Researcher: The target is an archaeal SET domain-containing protein: MMQKTRQKTATKREPEEVEEYFFKYAFPCAQVKVKLGSLRKEEYDRLKEIFLQNSCPDKETLEAIFQAAFRRLGKLAGEMKKDVWDSDVLKEYWEKNHNEVIDEGEGMYGSTSSGFKELCKIHEAEVVEKHKDAIVVRYCNKLRAVSNFLVPDADVGDKVRIHFAYAVEKVK

The starting minibinder is: MDKKEEVKEFVKEIFTDSSIENFFPIASYALDFASPKEQEKKVKKLFKFMKKFEKAKNKEEKQKVLEEMIDALLE

Here is the predicted structure of the unmutated complex.
């Protein structure tokens, strides 16, 4: 594998870099894609490695992997009259529109169980227990166990957004 | 359909490889069938099963751990 180490270490961006934001929210979907056969396990493992190295795929790579998300983002961006990579579009998508897409049964969600849909939704939750590799969170009087892989510094009392198997972001 | 059977069918649908990432959605799905008060008690058991899952040597043994967890969480 040939990577530009200087490019990685020299490519620091503002805290809300749009590629990194998208990657954290979409990464739980990559697990589902391996299950469905639309992403190879080796590619999923590479995404995990990229995250562990404090790096992020470029926009073209993210678009190629997460085609369903960008189809939905394209519709939302058109409605908002903004670019698909505009931070307002991405936040609107992950914080609100994504759950609406699931409830409407769009795409693959038209044939999924209500339990699977609920797991795929983004929820804001409070961290109530911390373990080595996981956190227990509470939202809407429910408990969930999720991986802290994407947010290893989340601690009891923090608010997080959760998506499928993961906490994806600490929220203010 | 019986709650245990529904969760076990979900395991068959989602548990296509032996990675720990499949453990969390299955555990969370099973917890949803318990009342909020029961959830607090049952979540304590979950991490014992997570350790057992990580130590199991192959996919078949990991699936048995998931089924044991489902039985314990829905009892």
């Amino acid at each position: 594998m040939m990577q530009k180490t200087r490019q990685k270490t020299a490519t620091k961006r503002e805290p809300e870099e749009v590629e990194e934001y998208f990657f954290k929210y979409a990464f739980p979907c990559a697990q589902v894609k391996v299950k469905l056969g639309s992403l190879r396990k080796e590619e999923y493992d590479r995404l995990k490695e990229i995250f562990l190295q404090n790096s992020c795929p470029d926009k073209e790579t993210l678009e190629a992997i997460f085609q369903a998300a960008f189809r939905r983002l394209g519709k939302l961006a058109g409605e908002m009259k903004k670019d698909v990579w505009d931070s307002d579009v991405l936040k609107e998508y992950w914080e609100k529109n994504h759950n609406e897409v699931i409830d409407e049964g769009e795409g693959m969600y038209g044939s999924t169980s209500s339990g699977f849909k609920e797991l795929c939704k983004i929820h804001e939750a409070e961290v109530v227990e911390k373990h080595k590799d996981a956190i227990v969170v509470r939202y809407c009087n429910k408990l969930r166990a999720v991986s802290n892989f994407l947010v290893p510094d989340a601690d009891v009392g923090d608010k997080v957004r959760i998506h499928f198997a993961y906490a994806v972001e600490k929220v203010k | 359909m019986d709650k245990k059977e529904e969760v076990k069918e979900f395991v068959k649908e989602i548990f296509t490889d032996s990675s720990i990432e499949n453990f969390f959605p299955i555990a969370s799905y099973a917890l949803d069938f318990a009342s909020p008060k029961e959830q607090e008690k049952k979540v304590k058991k979950l991490f014992k099963f997570m350790k057992k899952f990580e130590k199991a040597k192959n996919k078949e043994e990991k699936q048995k751990v998931l089924e044991e967890m489902i039985d314990a969480l829905l009892e």

Modeller: The complexes are modelled, so every structure and binding outcome here is computed rather than measured.

Researcher: Give a verdict on the binder mutations Phe10→Tyr and Glu40→Arg: tighter, looser, or the same binding?

Modeller: Predicted to be the same. In helix 1, Tyr10 keeps the ring's packing on the target's Phe116 and Leu119 and adds Gly115. In helix 3, reversing the charge swaps a salt bridge with target Arg138 for one with Glu129, perhaps an even trade. Only improvements are carried forward, so the starting design stays.

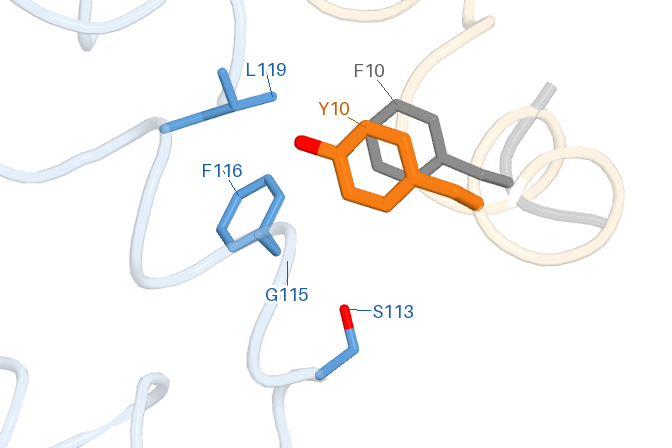
Phe10→Tyr beside target Ser113, Gly115, Phe116 and Leu119, with the old side chain gray, the new one orange and the target's residues blue. Each close-up shows one of several predicted models, with close polar atoms joined by dashes; the text goes by what most predictions agree on, which may be fewer bonds.

Researcher: What's the likely effect of Asn22→Thr with Pro25→Val, in helix 2?

Modeller: Likely no real change. Thr22 loses the hydrogen bond to target Gln31, and Val25 only grazes Leu119 and Phe164, where proline rested against Phe164 and Ala165. New contacts elsewhere, including binder Ile14 on target Val32, may compensate.

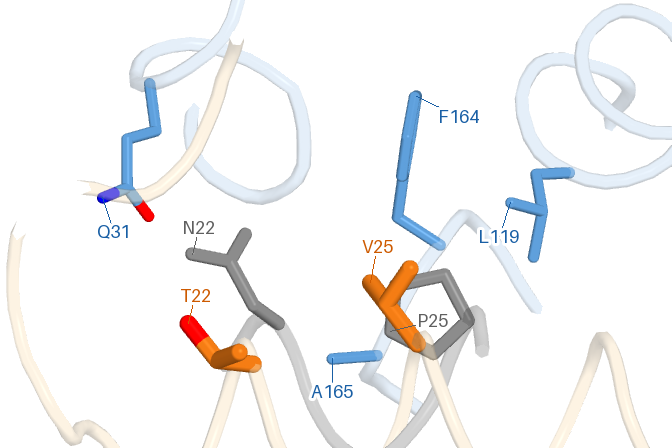
Pro25→Val and Asn22→Thr with target Gln31, Leu119, Phe164 and Ala165.

Researcher: Is the Glu21→Gln, Ser28→Trp variant an upgrade or a downgrade?

Modeller: A large predicted downgrade. Both sit in helix 2. Neutral Gln21 still touches target Tyr166 but loses the salt bridge with Lys48 and a backbone hydrogen bond to Gln31. Trp28 lies against target Leu119 and Arg144 but gives up serine's hydrogen bond to the Ala145 backbone. Either mutation could be responsible.

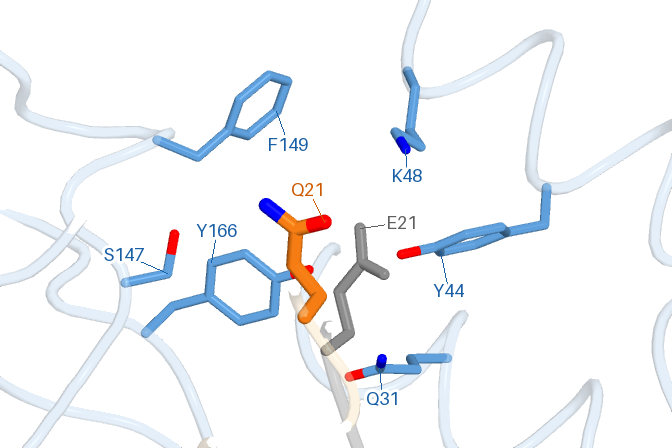
Glu21→Gln among target Gln31, Tyr44, Lys48, Ser147, Phe149 and Tyr166.

Researcher: Is Val43→Thr expected to enhance or reduce affinity?

Modeller: Neither is expected. This helix 3 valine packs against target Val136 and Leu143. Threonine, similar in shape, keeps Val136 and exchanges Leu143 for a hydrogen bond to Glu129, so the spot seems to tolerate a hydroxyl.

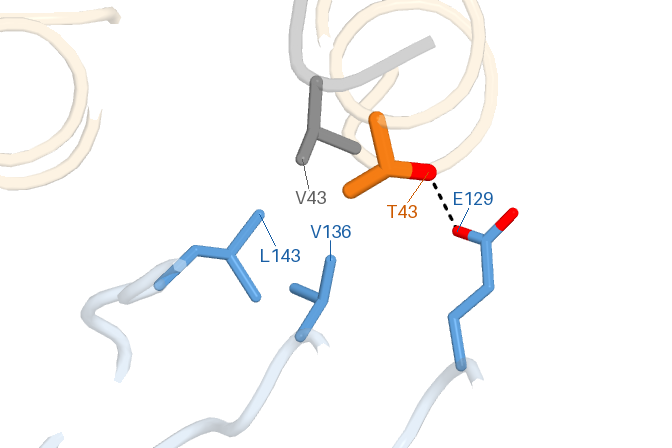
Val43→Thr with target Glu129, Val136 and Leu143.

Researcher: How would binding shift with Glu13→Gln and Ile14→Phe, in helix 1?

Modeller: It would probably not shift. Gln13 loses the backbone hydrogen bond to target Lys35. Phe14 stays against Lys35 and trades Phe164 for Phe116, replacing one aromatic partner with another.

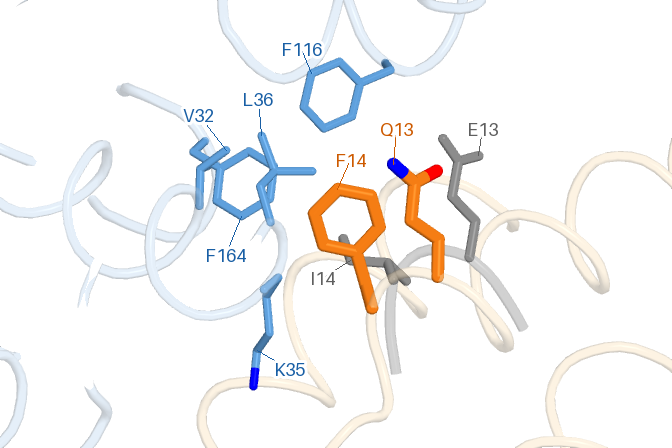
Ile14→Phe and Glu13→Gln near target Val32, Lys35, Leu36, Phe116 and Phe164.

Researcher: Evaluate the effect of Phe15→Leu on affinity.

Modeller: No discernible effect is predicted. This loop phenylalanine has no lasting contact with the target. Leucine reaches target Lys35, but binder Ile14 leaves that lysine, so the contact mostly changes hands.

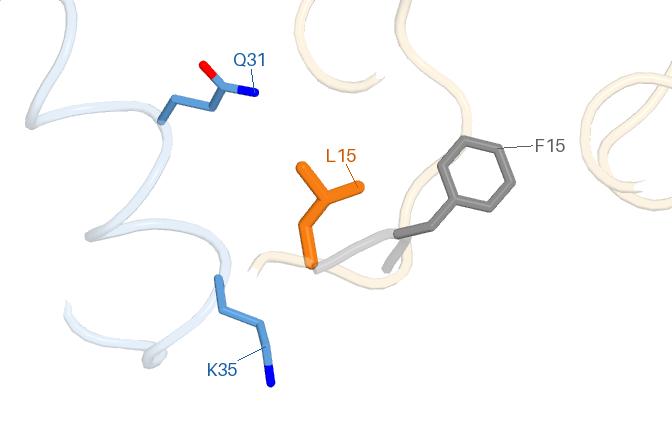
Phe15→Leu with target Gln31 and Lys35.

Researcher: Tighter, looser, or the same with Asp17→Ser and Lys44→Gly?

Modeller: The same, by prediction. In the loop, Asp17 rests on target Lys41, which the shorter serine only brushes. Position 44, in helix 3, makes no consistent target contact as either residue. Neither original side chain appears essential.

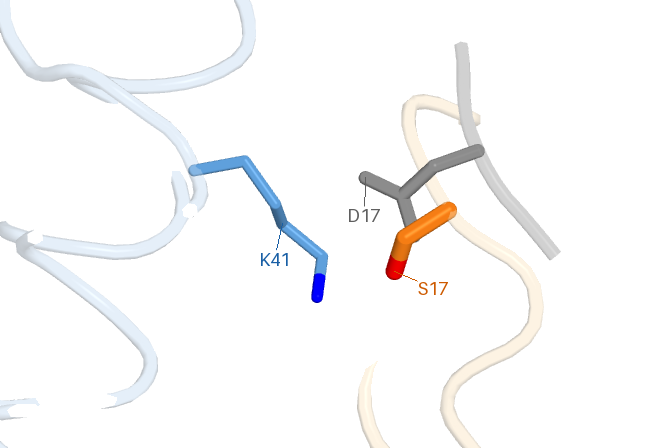
Asp17→Ser beside target Lys41.

Researcher: What's the likely effect of Ser28→Leu?

Modeller: Likely a large loss in binding. Leucine touches target Leu119, Arg144, Phe164 and Ala165, but its side chain cannot hydrogen-bond to the Ala145 backbone. The binder shifts, pulling its Phe10 off target Phe116 and Leu119 and breaking its Glu21 salt bridge with Lys48. As with tryptophan, extra hydrophobic contact seems a poor substitute for that hydrogen bond.

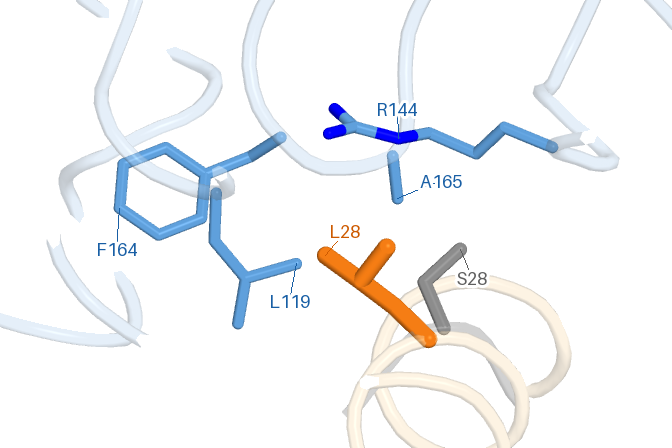
Ser28→Leu, with the old binder laid onto the new pose, among target Leu119, Arg144, Phe164 and Ala165.

Researcher: Is Glu13→Ala an upgrade or a downgrade?

Modeller: Neither; the prediction is a sideways move. The backbone hydrogen bond to target Lys35 gives way to simple packing on it. The glutamate's charge apparently contributes little here.

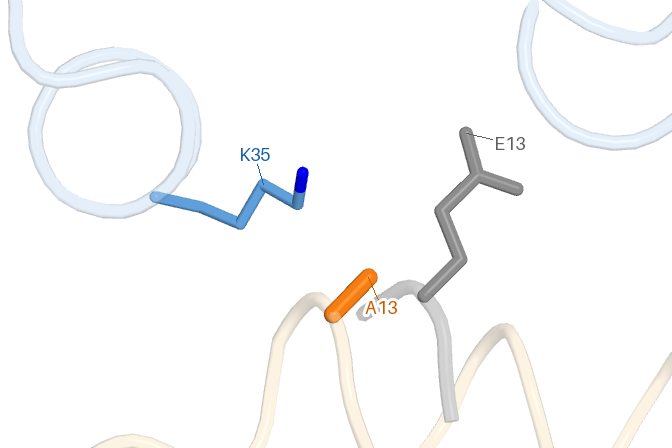
Glu13→Ala beside target Lys35.

Researcher: Is Pro25→Gly with Leu31→Val expected to enhance or reduce affinity?

Modeller: Expected to reduce it greatly. Gly25 gives up proline's packing on target Phe164 and Ala165, while position 31, also in helix 2, only skims target Leu143 before and after. The earlier Val25 variant lost packing without harm, so glycine's flexibility may be loosening the helix, though Val31, also a poor helix former, could contribute.

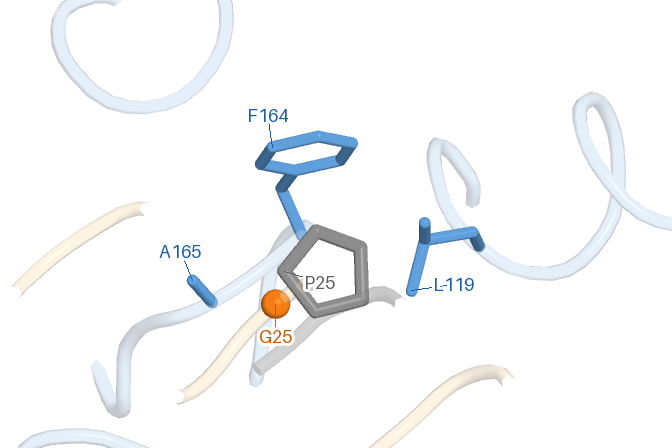
Pro25→Gly with target Leu119, Phe164 and Ala165.

Researcher: How would binding shift if the binder took on Ser28→Asn?

Modeller: It would probably strengthen, making this the best design so far. Like serine, asparagine packs against target Arg144 and hydrogen-bonds to the Ala145 backbone, so the contacts alone don't explain the gain. Its amide may meet that strand at a better distance, while keeping the polarity that leucine and tryptophan could not offer there.

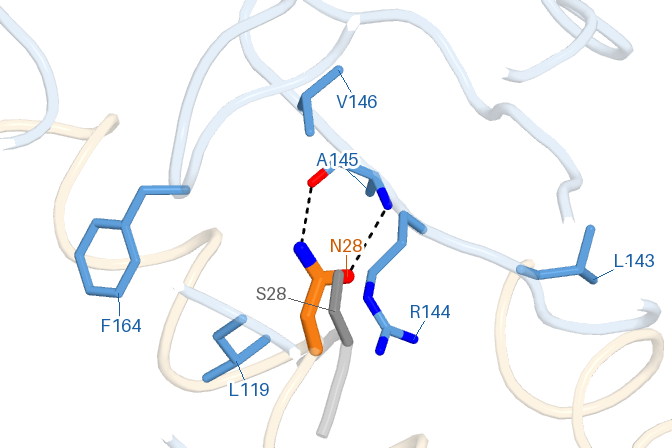
Ser28→Asn among target Leu119, Leu143, Arg144, Ala145, Val146 and Phe164.

Researcher: Evaluate Phe24→Leu with Leu31→Ala, added to the Asn28 design.

Modeller: Predicted affinity decreases sharply. In helix 2, Phe24 spans target Ala134, Ala145, Val146 and Ser147, and leucine no longer reaches Ala134. Ala31 loses its faint contact with target Leu143, and binder Gln39 and Glu40 lose their links to Leu143 and Arg138. The missing ring may matter, but so may the loss of Leu31.

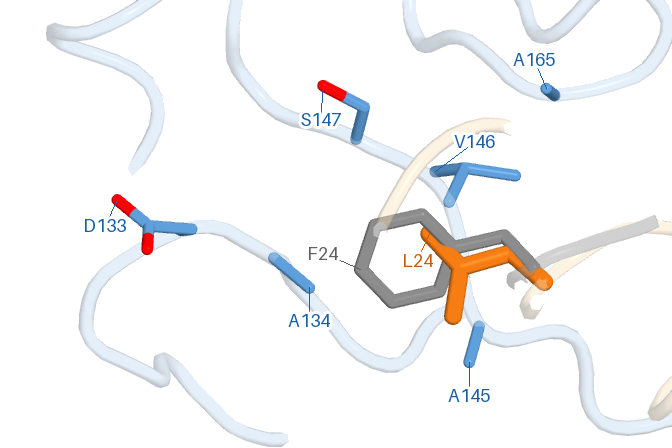
Phe24→Leu with target Asp133, Ala134, Ala145, Val146, Ser147 and Ala165.

Researcher: Tighter, looser, or the same with Phe24→Ile and Glu40→Asp?

Modeller: Looser, in the prediction. Ile24 touches only target Ser147 and Ala165, leaving Ala134, Ala145 and Val146. Asp40 keeps the salt bridge with target Arg138 but no longer packs on Leu143. Both position 24 variants suggest that a broad ring covers this strand surface better, though neither isolates the effect.

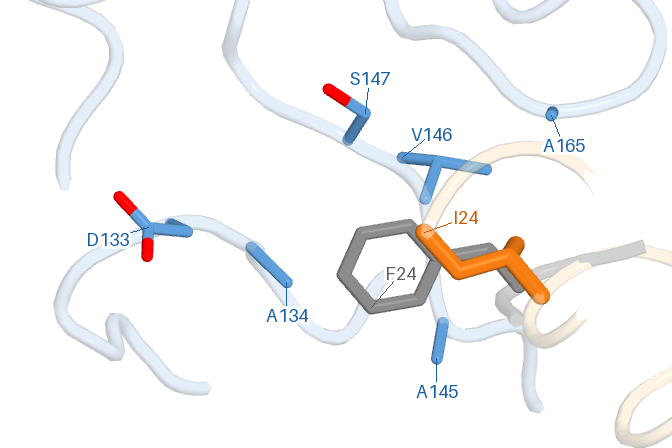
Phe24→Ile with target Asp133, Ala134, Ala145, Val146, Ser147 and Ala165.

Researcher: What's the likely effect of Pro25→His with Met50→Lys?

Modeller: Likely a gain, and both join Asn28 in the best design so far. His25 keeps proline's packing on target Phe164 and Ala165, adds Leu119, and hydrogen-bonds to the Ala165 backbone. In helix 3, Met50 had no regular target contact, while Lys50 just reaches Asp133 and Ala134, where its positive charge may suit the aspartate. Target Gln31 also switches hydrogen-bond partners, from binder Glu21 and Asn22 to Asp17 and Ser19. Histidine's contacts are suggestive, but the credit belongs to the pair.

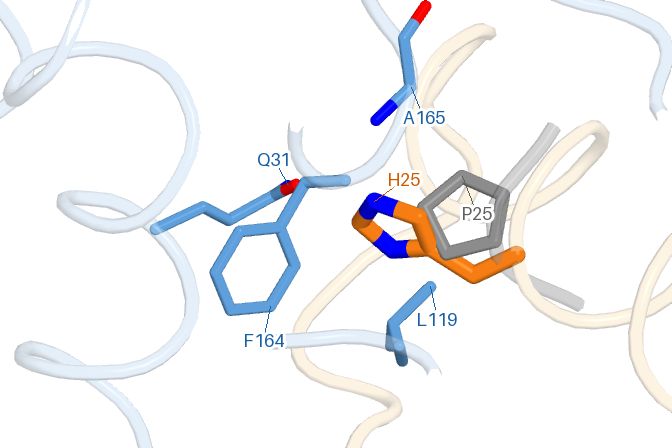
Pro25→His with target Gln31, Leu119, Phe164 and Ala165.

Researcher: Is Ile20→Leu with Asp32→Thr an upgrade or a downgrade?

Modeller: A predicted downgrade, so both helix 2 mutations are dropped. Position 20 goes from no stable contact to grazing target Asp133. Neutral Thr32 loses the salt bridge with target Arg144 and only brushes Gly115 and Leu119. That broken charge pair is the likelier cause, though it is not isolated.

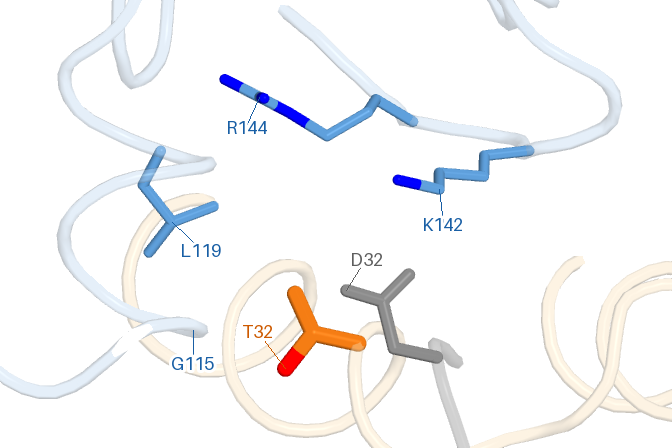
Asp32→Thr with target Gly115, Leu119, Lys142 and Arg144.

Researcher: Which design is best overall?

Modeller: The one carrying Pro25→His, Ser28→Asn and Met50→Lys, predicted to bind far better than the start, with a confidently modelled interface: MDKKEEVKEFVKEIFTDSSIENFFHIANYALDFASPKEQEKKVKKLFKFKKKFEKAKNKEEKQKVLEEMIDALLE

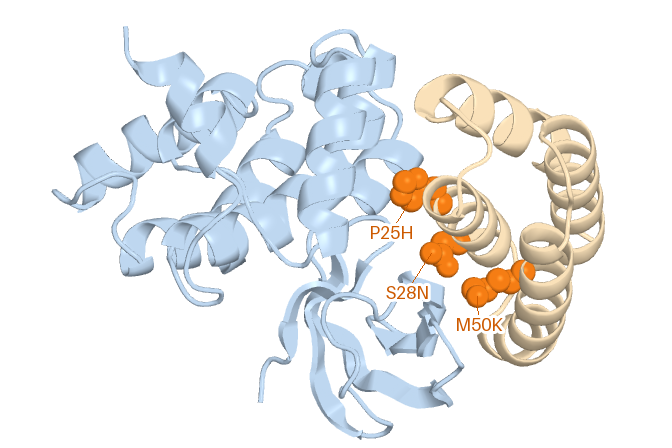
The whole final complex, with the target pale blue, the binder pale orange and the side chains that differ from the start as orange spheres.

Researcher: What does this target want from a binder?

Modeller: The predictions favor a binder whose helix 2 combines close packing with hydrogen bonds to the target's backbone. The clearest case is binder position 28, which needs a compact polar side chain, preferably asparagine, to reach target Ala145; bulky hydrophobic residues fare badly there.

On evidence from paired mutations, they also favor phenylalanine at binder position 24, histidine at 25 together with lysine at 50, and acids at 21 and 32 facing target Lys48 and Arg144. Binder Phe10, Ile14, Val43 and Phe47 supply the surrounding packing, and positions 10, 13 to 15, 17 and 43 tolerate the substitutions tried. Avoid an aliphatic residue at 24 or neutralizing those acids, and be wary of glycine at 25 or shrinking Leu31.